# Designing a nanobody against DUF5062 domain-containing protein

Target, DUF5062 domain-containing protein: MSKSSKLHNEDKLVKKALEIAGKMAKMQGFDLPQSPQPVKVKAIYLFLVDAKQITPLPESKLDGANIKHRLALWIHNALPDNDPLK

Starting nanobody, numbered sequentially along the chain: QVQLQESGGGLVQAGGSLRLSCAASGSLGSILAMGWYRQAPGKEREFVATIFDDDIKIYADSVKGRFTISRDNAKNTVYLQMNSLKPEDTAVYYCAVLIRSYALGGRLFTYWGQGTQVTVSS

Backbone model:
Amino acid sequence: MSKSSKLHNEDKLVKKALEIAGKMAKMQGFDLPQSPQPVKVKAIYLFLVDAKQITPLPESKLDGANIKHRLALWIHNALPDNDPLK
Amino acid sequence: QVQLQESGGGLVQAGGSLRLSCAASGSLGSILAMGWYRQAPGKEREFVATIFDDDIKIYADSVKGRFTISRDNAKNTVYLQMNSLKPEDTAVYYCAVLIRSYALGGRLFTYWGQGTQVTVSS
């Protein structure tokens, strides 16, 4: 389990990360499968690692909660300082 | 039909700056994102930067702090300000636009420009 605290609005940040990364993937010719969110979260994680947007998690921490937290951190850092999700 | 017109490329010395522009015209529908990609000879095309319709900006790690993406919504134009240029930034730079077409059932389409050459000499 991650020792990091959950971000404020983390669940909404994950949703935003999926939206933005999905658009990035589409622009690069990569269509994500229509799938339940856990599969979509994993596919987006792999895309962002390949695009060098995030560093990969260690294998011992590669689970759904840690992946979501990594995605939330990624988009949080990209948001403008005054964004309501921050 | 969407047309993209890139401009602003050229030859510049290392440490210099260039500003690229890309104006979109035609059946634009809803523009979801505008961005820049680049391709150096013998290499795969790589991501540079994208700006989204909610003003989020994502950069490749190799250009963060040196390049700035921005847009002018009234002109449907995206810009890339490139500062502190290095010889490794030499490439053809392509504009790309992601559009949702409501006339085609809300499908997403990506359109590409013809590219503009950026050459950074040492």
């Amino acid at each position: 389990m991650s020792k990091s605290s959950k971000l404020h609005n983390e669940d909404k940040l994950v949703k935003k990360a999926l939206e933005i990364a999905g658009k990035m993937a589409k622009m690069q010719g990569f269509d994500l499968p229509q799938s339940p969110q856990p599969v979509k979260v994993k596919a987006i994680y792999l895309f962002l690692v390949d695009a060098k947007q995030i560093t990969p998690l260690p294998e011992s921490k590669l689970d759904g909660a840690n992946i979501k937290h990594r995605l939330a951190l990624w988009i949080h850092n990209a948001l403008p300082d005054n964004d309501p999700l921050k | 039909q969407v047309q993209l017109q890139e401009s602003g490329g050229g030859l510049v010395q290392a440490g210099g700056s260039l500003r690229l522009s890309c104006a979109a015209s035609g059946s634009l529908g809803s523009i979801l994102a505008m961005g820049w990609y680049r391709q150096a000879p013998g290499k795969e095309r790589e991501f540079v930067a994208t700006i989204f319709d909610d003003d989020i900006k994502i950069y490749a790690d190799s250009v963060k702090g040196r390049f700035t993406i921005s847009r002018d919504n009234a002109k449907n134009t995206v810009y890339l300000q490139m500062n502190s240029l290095k010889p490794e930034d030499t490439a053809v730079y392509y504009c790309a636009v992601l559009i949702r077409s409501y006339a085609l059932g809300g499908r997403l389409f990506t359109y590409w420009g013809q590219g503009t050459q950026v050459t950074v000499s040492s």

Every structure and ranking here is a computed prediction of the interface, and none comes from an experiment.

## Round 1: Y59W

What happens when the binder's Y59, in CDR2, becomes tryptophan?

Result: The variant ranks far lower than the starting design, which remains the baseline. Y59 hydrogen-bonds through its backbone to Q53 in a target loop, but with W59 no reliable binding arrangement is predicted. Tryptophan has the same backbone atoms, so its larger ring may disturb how this stretch sits.

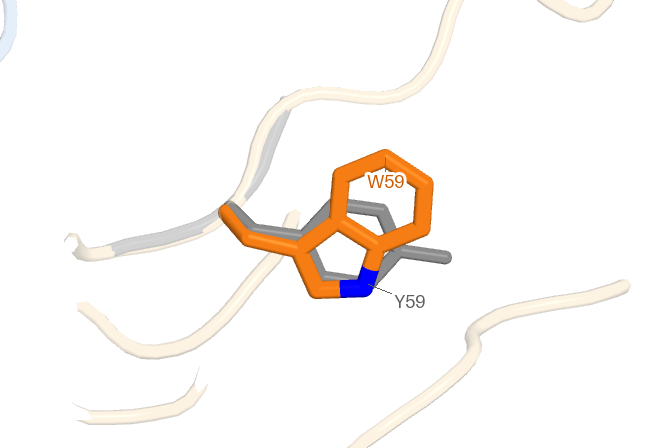
Y59W on the earlier pose, with the old side chain gray and the new one orange; target residues, blue in these close-ups, are too distant to appear. Each close-up shows one of several predicted models, with close polar atoms joined by dashes; some don't hold up in repeat predictions, and the text doesn't count them.

## Round 2: L108G

How does the design fare with glycine replacing L108 in CDR3?

Result: It ranks higher, and L108G enters the baseline. Leucine rests against the target's helical K26, whereas glycine only grazes it, and the binder's L32 also eases away from target K23. Reduced contact does not explain the gain, though a hydrophobic leucine may be a poor neighbor for lysine's charged tip.

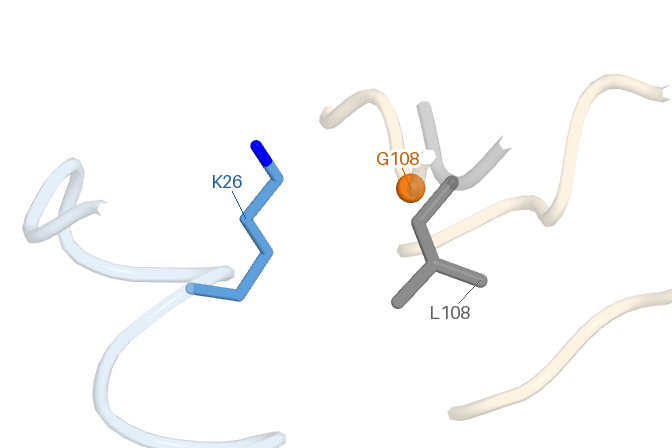
L108G beside target K26.

## Round 3: K57T

What does threonine do in place of the CDR2 residue K57?

Result: The ranking is about level, so the baseline keeps lysine. Both side chains merely brush the target's A78, suggesting that neither length nor positive charge matters much here.

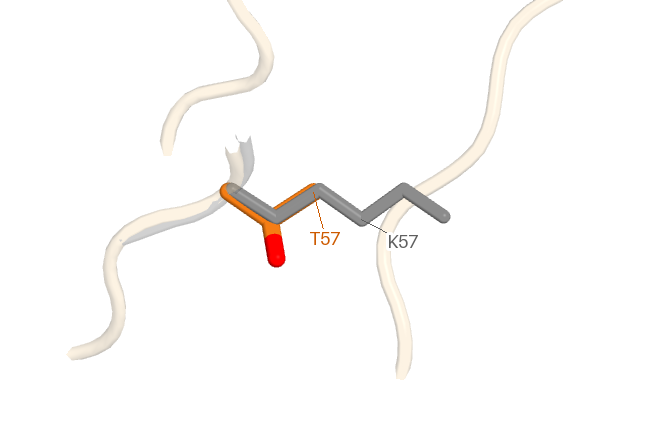
K57T, with no target residue near enough to draw.

## Round 4: I56E

What if the binder's I56, also in CDR2, becomes glutamate?

Result: This design ranks far below the baseline and is dropped. Isoleucine nestles against the target's K16, I20 and L79, a largely hydrophobic patch that includes lysine's carbon chain. With glutamate, the binder adopts a different pose, where E56 forms a salt bridge to target K42. The new charge pair apparently cannot make up for the original fit.

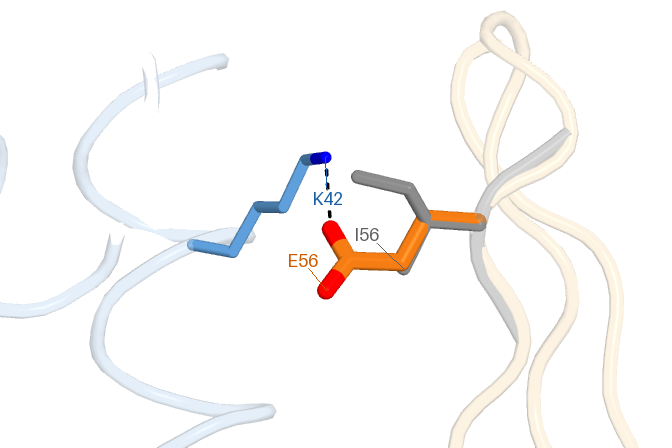
I56E and target K42, with the old binder laid onto the new pose.

## Round 5: I56N

How does asparagine fare at the same binder position?

Result: I56N ranks far lower, leaving the baseline unchanged. Isoleucine's contacts with target K16, I20 and L79 give way to an uncertain placement of the binder. Asparagine is neutral but polar, and probably a poor partner for this greasy surface.

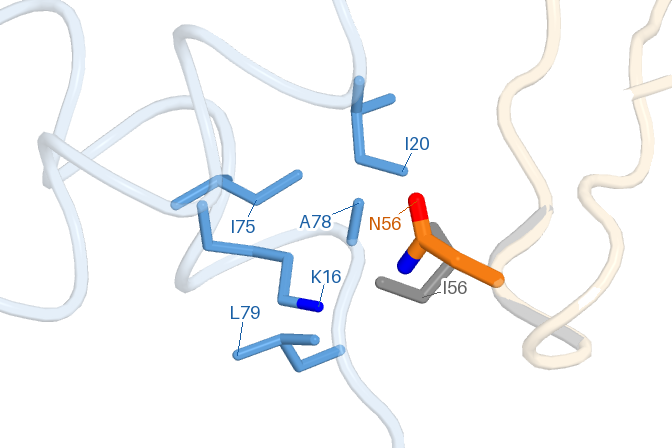
I56N on the earlier pose, with target K16, I20, I75, A78 and L79.

## Round 6: A96D

What follows from putting aspartate at A96, at the base of CDR3?

Result: The ranking falls far lower, and alanine stays. A96 only skims the target's M27, and the aspartate variant has no dependable pose. A charge beside methionine may be costly to bury, or it may unsettle the binder's own fold.

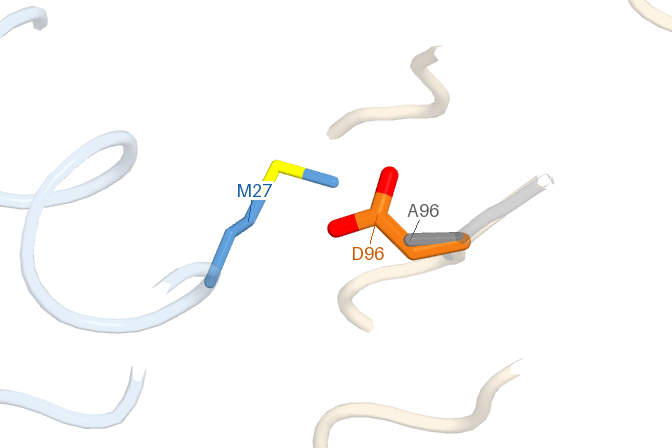
A96D on the earlier pose, near target M27.

## Round 7: D53S

What happens when serine replaces D53 in CDR2?

Result: The variant ranks far lower and is set aside. D53 makes a salt bridge with the target's K23, which uncharged serine cannot reproduce, and the predicted docking becomes uncertain. This charge pair likely helps position CDR2 on the helix.

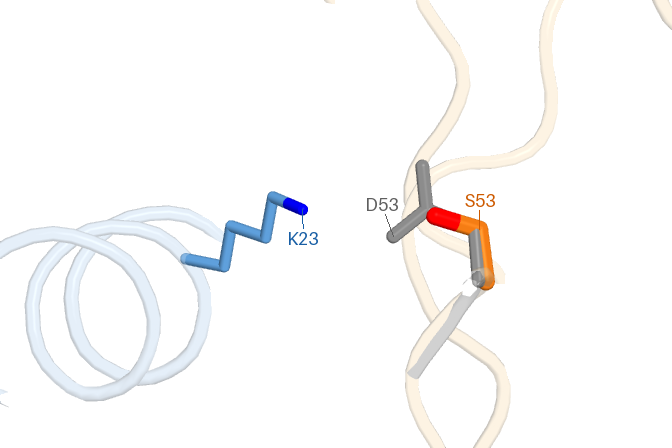
D53S on the earlier pose, with target K23.

## Round 8: S30I

How does the design respond to isoleucine at S30 in CDR1?

Result: It ranks about the same, and serine is retained. Neither residue touches the target consistently, so the added hydrophobic surface has no partner. The binder's T50 loses contact with target M27 without evident cost.

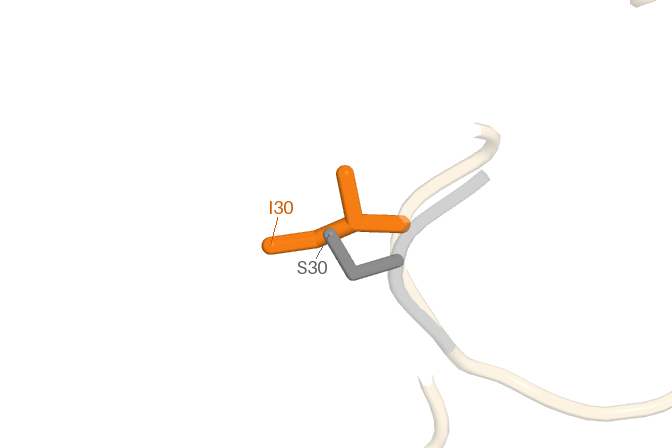
S30I, with no target residue within drawing range.

## Round 9: Y59I

What does isoleucine do in place of the binder's Y59?

Result: Y59I ranks lower, so the baseline holds. The backbone hydrogen bond to target Q53 fades to a glancing contact. Since tryptophan also loses ground here, tyrosine's particular shape may hold the backbone where that bond can form.

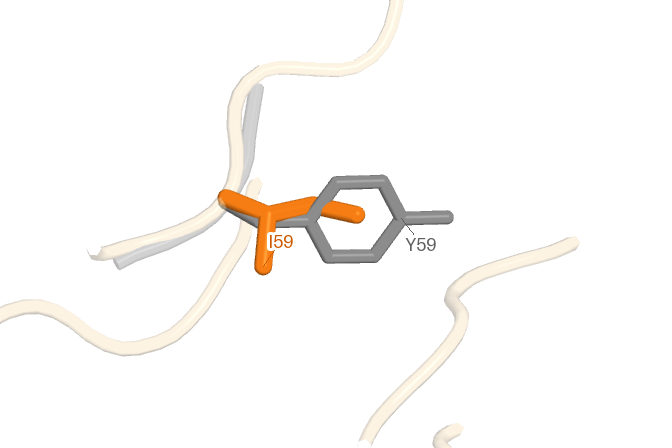
Y59I, with no target residue close enough to show.

## Round 10: L32A

What if L32 in CDR1 is shortened to alanine?

Result: The design ranks far lower, and leucine stays. Both residues make only faint contact with the target's K23, so the contacts do not account for the drop. Leucine may help support the binder's own loops.

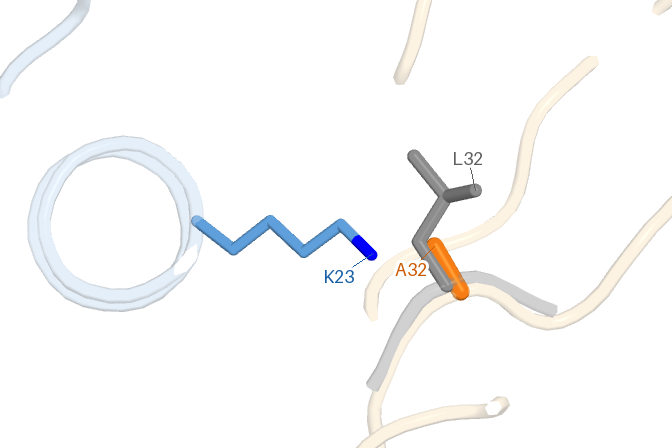
L32A near target K23.

## Round 11: L98I

How does swapping L98 in CDR3 for its isomer, isoleucine, turn out?

Result: L98I ranks far below the baseline and is not kept. Leucine lies against the target's K23, K26 and M27. Isoleucine keeps K23 and M27 but loses K26, while the binder's Y37 gains contact with M27. Branching closer to the backbone probably fits this part of the helix less well.

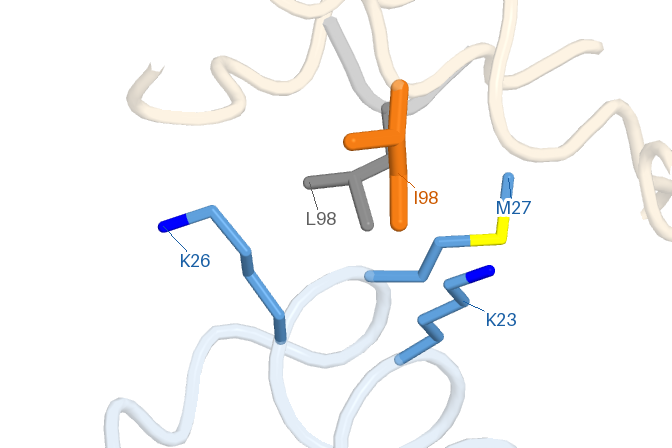
L98I with target K23, K26 and M27.

## Round 12: L32W

What if the binder's L32 is enlarged to tryptophan?

Result: It ranks lower, and the baseline stands. Tryptophan presses against target K23, which leucine only brushes, yet the extra contact brings no benefit. Given the alanine result, this position seems to suit a medium-sized side chain.

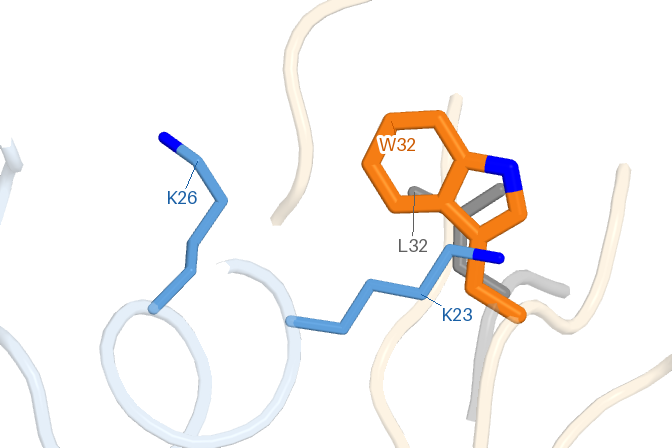
L32W with target K23 and K26.

## Round 13: I56L

How does leucine fare in place of the binder's I56?

Result: This variant ranks far lower, so isoleucine remains. Its fit against target K16, I20 and L79 is replaced by an unresolved binding mode, although leucine is similarly hydrophobic. Together with glutamate and asparagine, this suggests that the site needs isoleucine's shape as well as its nonpolar character.

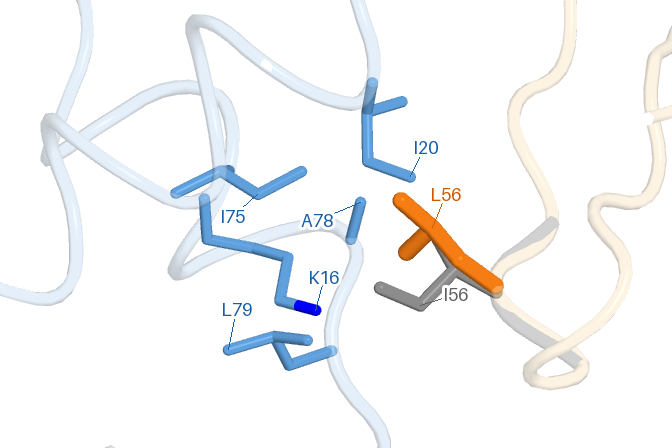
I56L on the earlier pose, with target K16, I20, I75, A78 and L79.

## Round 14: A33K

What happens when A33 in CDR1 becomes lysine?

Result: The change ranks far lower and is discarded. Alanine's methyl group sits against the target's M27, and with lysine no trustworthy pose emerges. A long, charged side chain probably crowds this close approach to the helix.

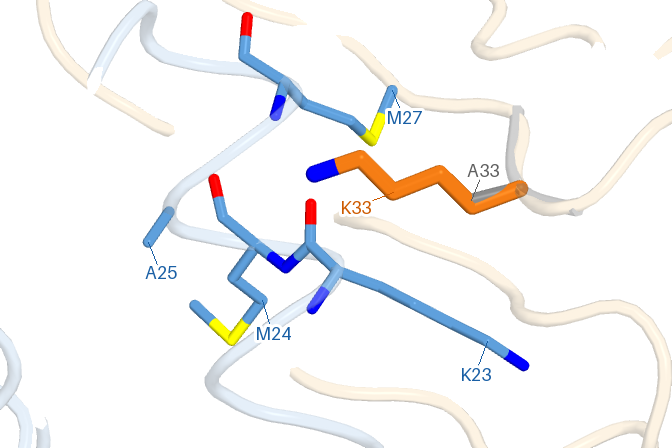
A33K on the earlier pose, with target K23, M24, A25 and M27.

## Round 15: A33L

What does leucine do at the binder's A33?

Result: A33L also ranks far lower, leaving alanine in the baseline. The snug contact with target M27 again gives way to uncertain docking. Leucine is uncharged and would ordinarily suit methionine, so lack of room is the likeliest explanation for both replacements.

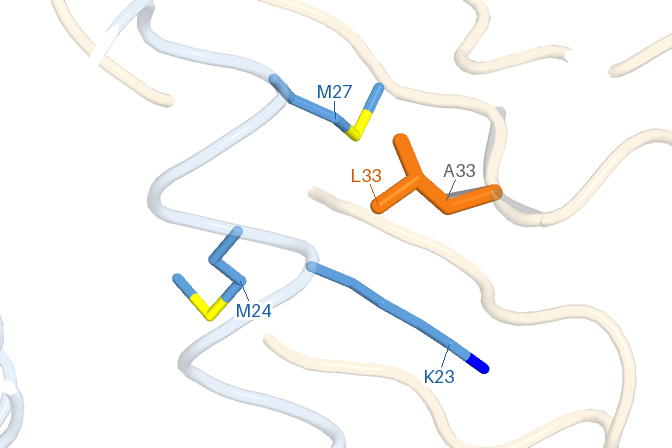
A33L on the earlier pose, with target K23, M24 and M27.

## Round 16: G108E

How does the design fare with glutamate replacing G108 in CDR3?

Result: It ranks higher, and G108E is carried forward. Glutamate settles against the target's K26, which glycine hardly reaches. The binder's L32 regains its contact with target K23, while T50 loses contact with M27. Leucine also lies against K26 yet ranks below glycine, so glutamate's advantage may come from its negative charge near the lysine, although no salt bridge is predicted.

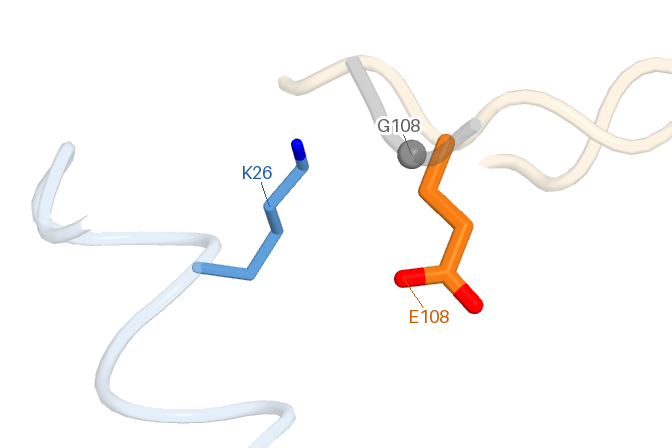
G108E beside target K26.

## The resulting design

The best design overall: QVQLQESGGGLVQAGGSLRLSCAASGSLGSILAMGWYRQAPGKEREFVATIFDDDIKIYADSVKGRFTISRDNAKNTVYLQMNSLKPEDTAVYYCAVLIRSYALGGREFTYWGQGTQVTVSS

It differs from the start only by L108E, reached by way of glycine. It ranks far higher than the starting nanobody, and its interface is predicted with confidence.

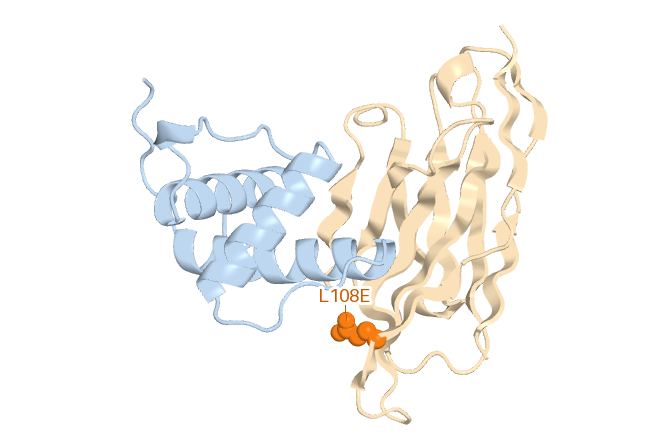
The whole final complex, with the target pale blue, the binder pale orange and the side chain that differs from the start as orange spheres.

## What does this target want from a binder?

The predictions favor a close hydrophobic fit along the target helix bearing I20, M24 and M27, with acidic groups near its lysines. On the binder, that means isoleucine at 56 against target K16, I20 and L79, leucine at 98 against K23, K26 and M27, and a small alanine at 33 against M27. They also favor aspartate at 53 for the salt bridge to K23, glutamate at 108 beside K26, tyrosine at 59 for the backbone bond to Q53, and leucine at 32.

Other modelled contacts go untested. The binder's F47, F52 and I58 cover target M24, with F52 and I58 also reaching I20, and Y37 meets Q28. Binder D54 pairs with target K16, and T110 touches M27 and hydrogen-bonds to the backbone of K26.

The predictions disfavor bulk at binder position 33, polar side chains at 56, aspartate at 96, loss of the charge at 53, and even leucine–isoleucine swaps at 56 and 98. Positions 30 and 57 each tolerate the change tried, but show no gain.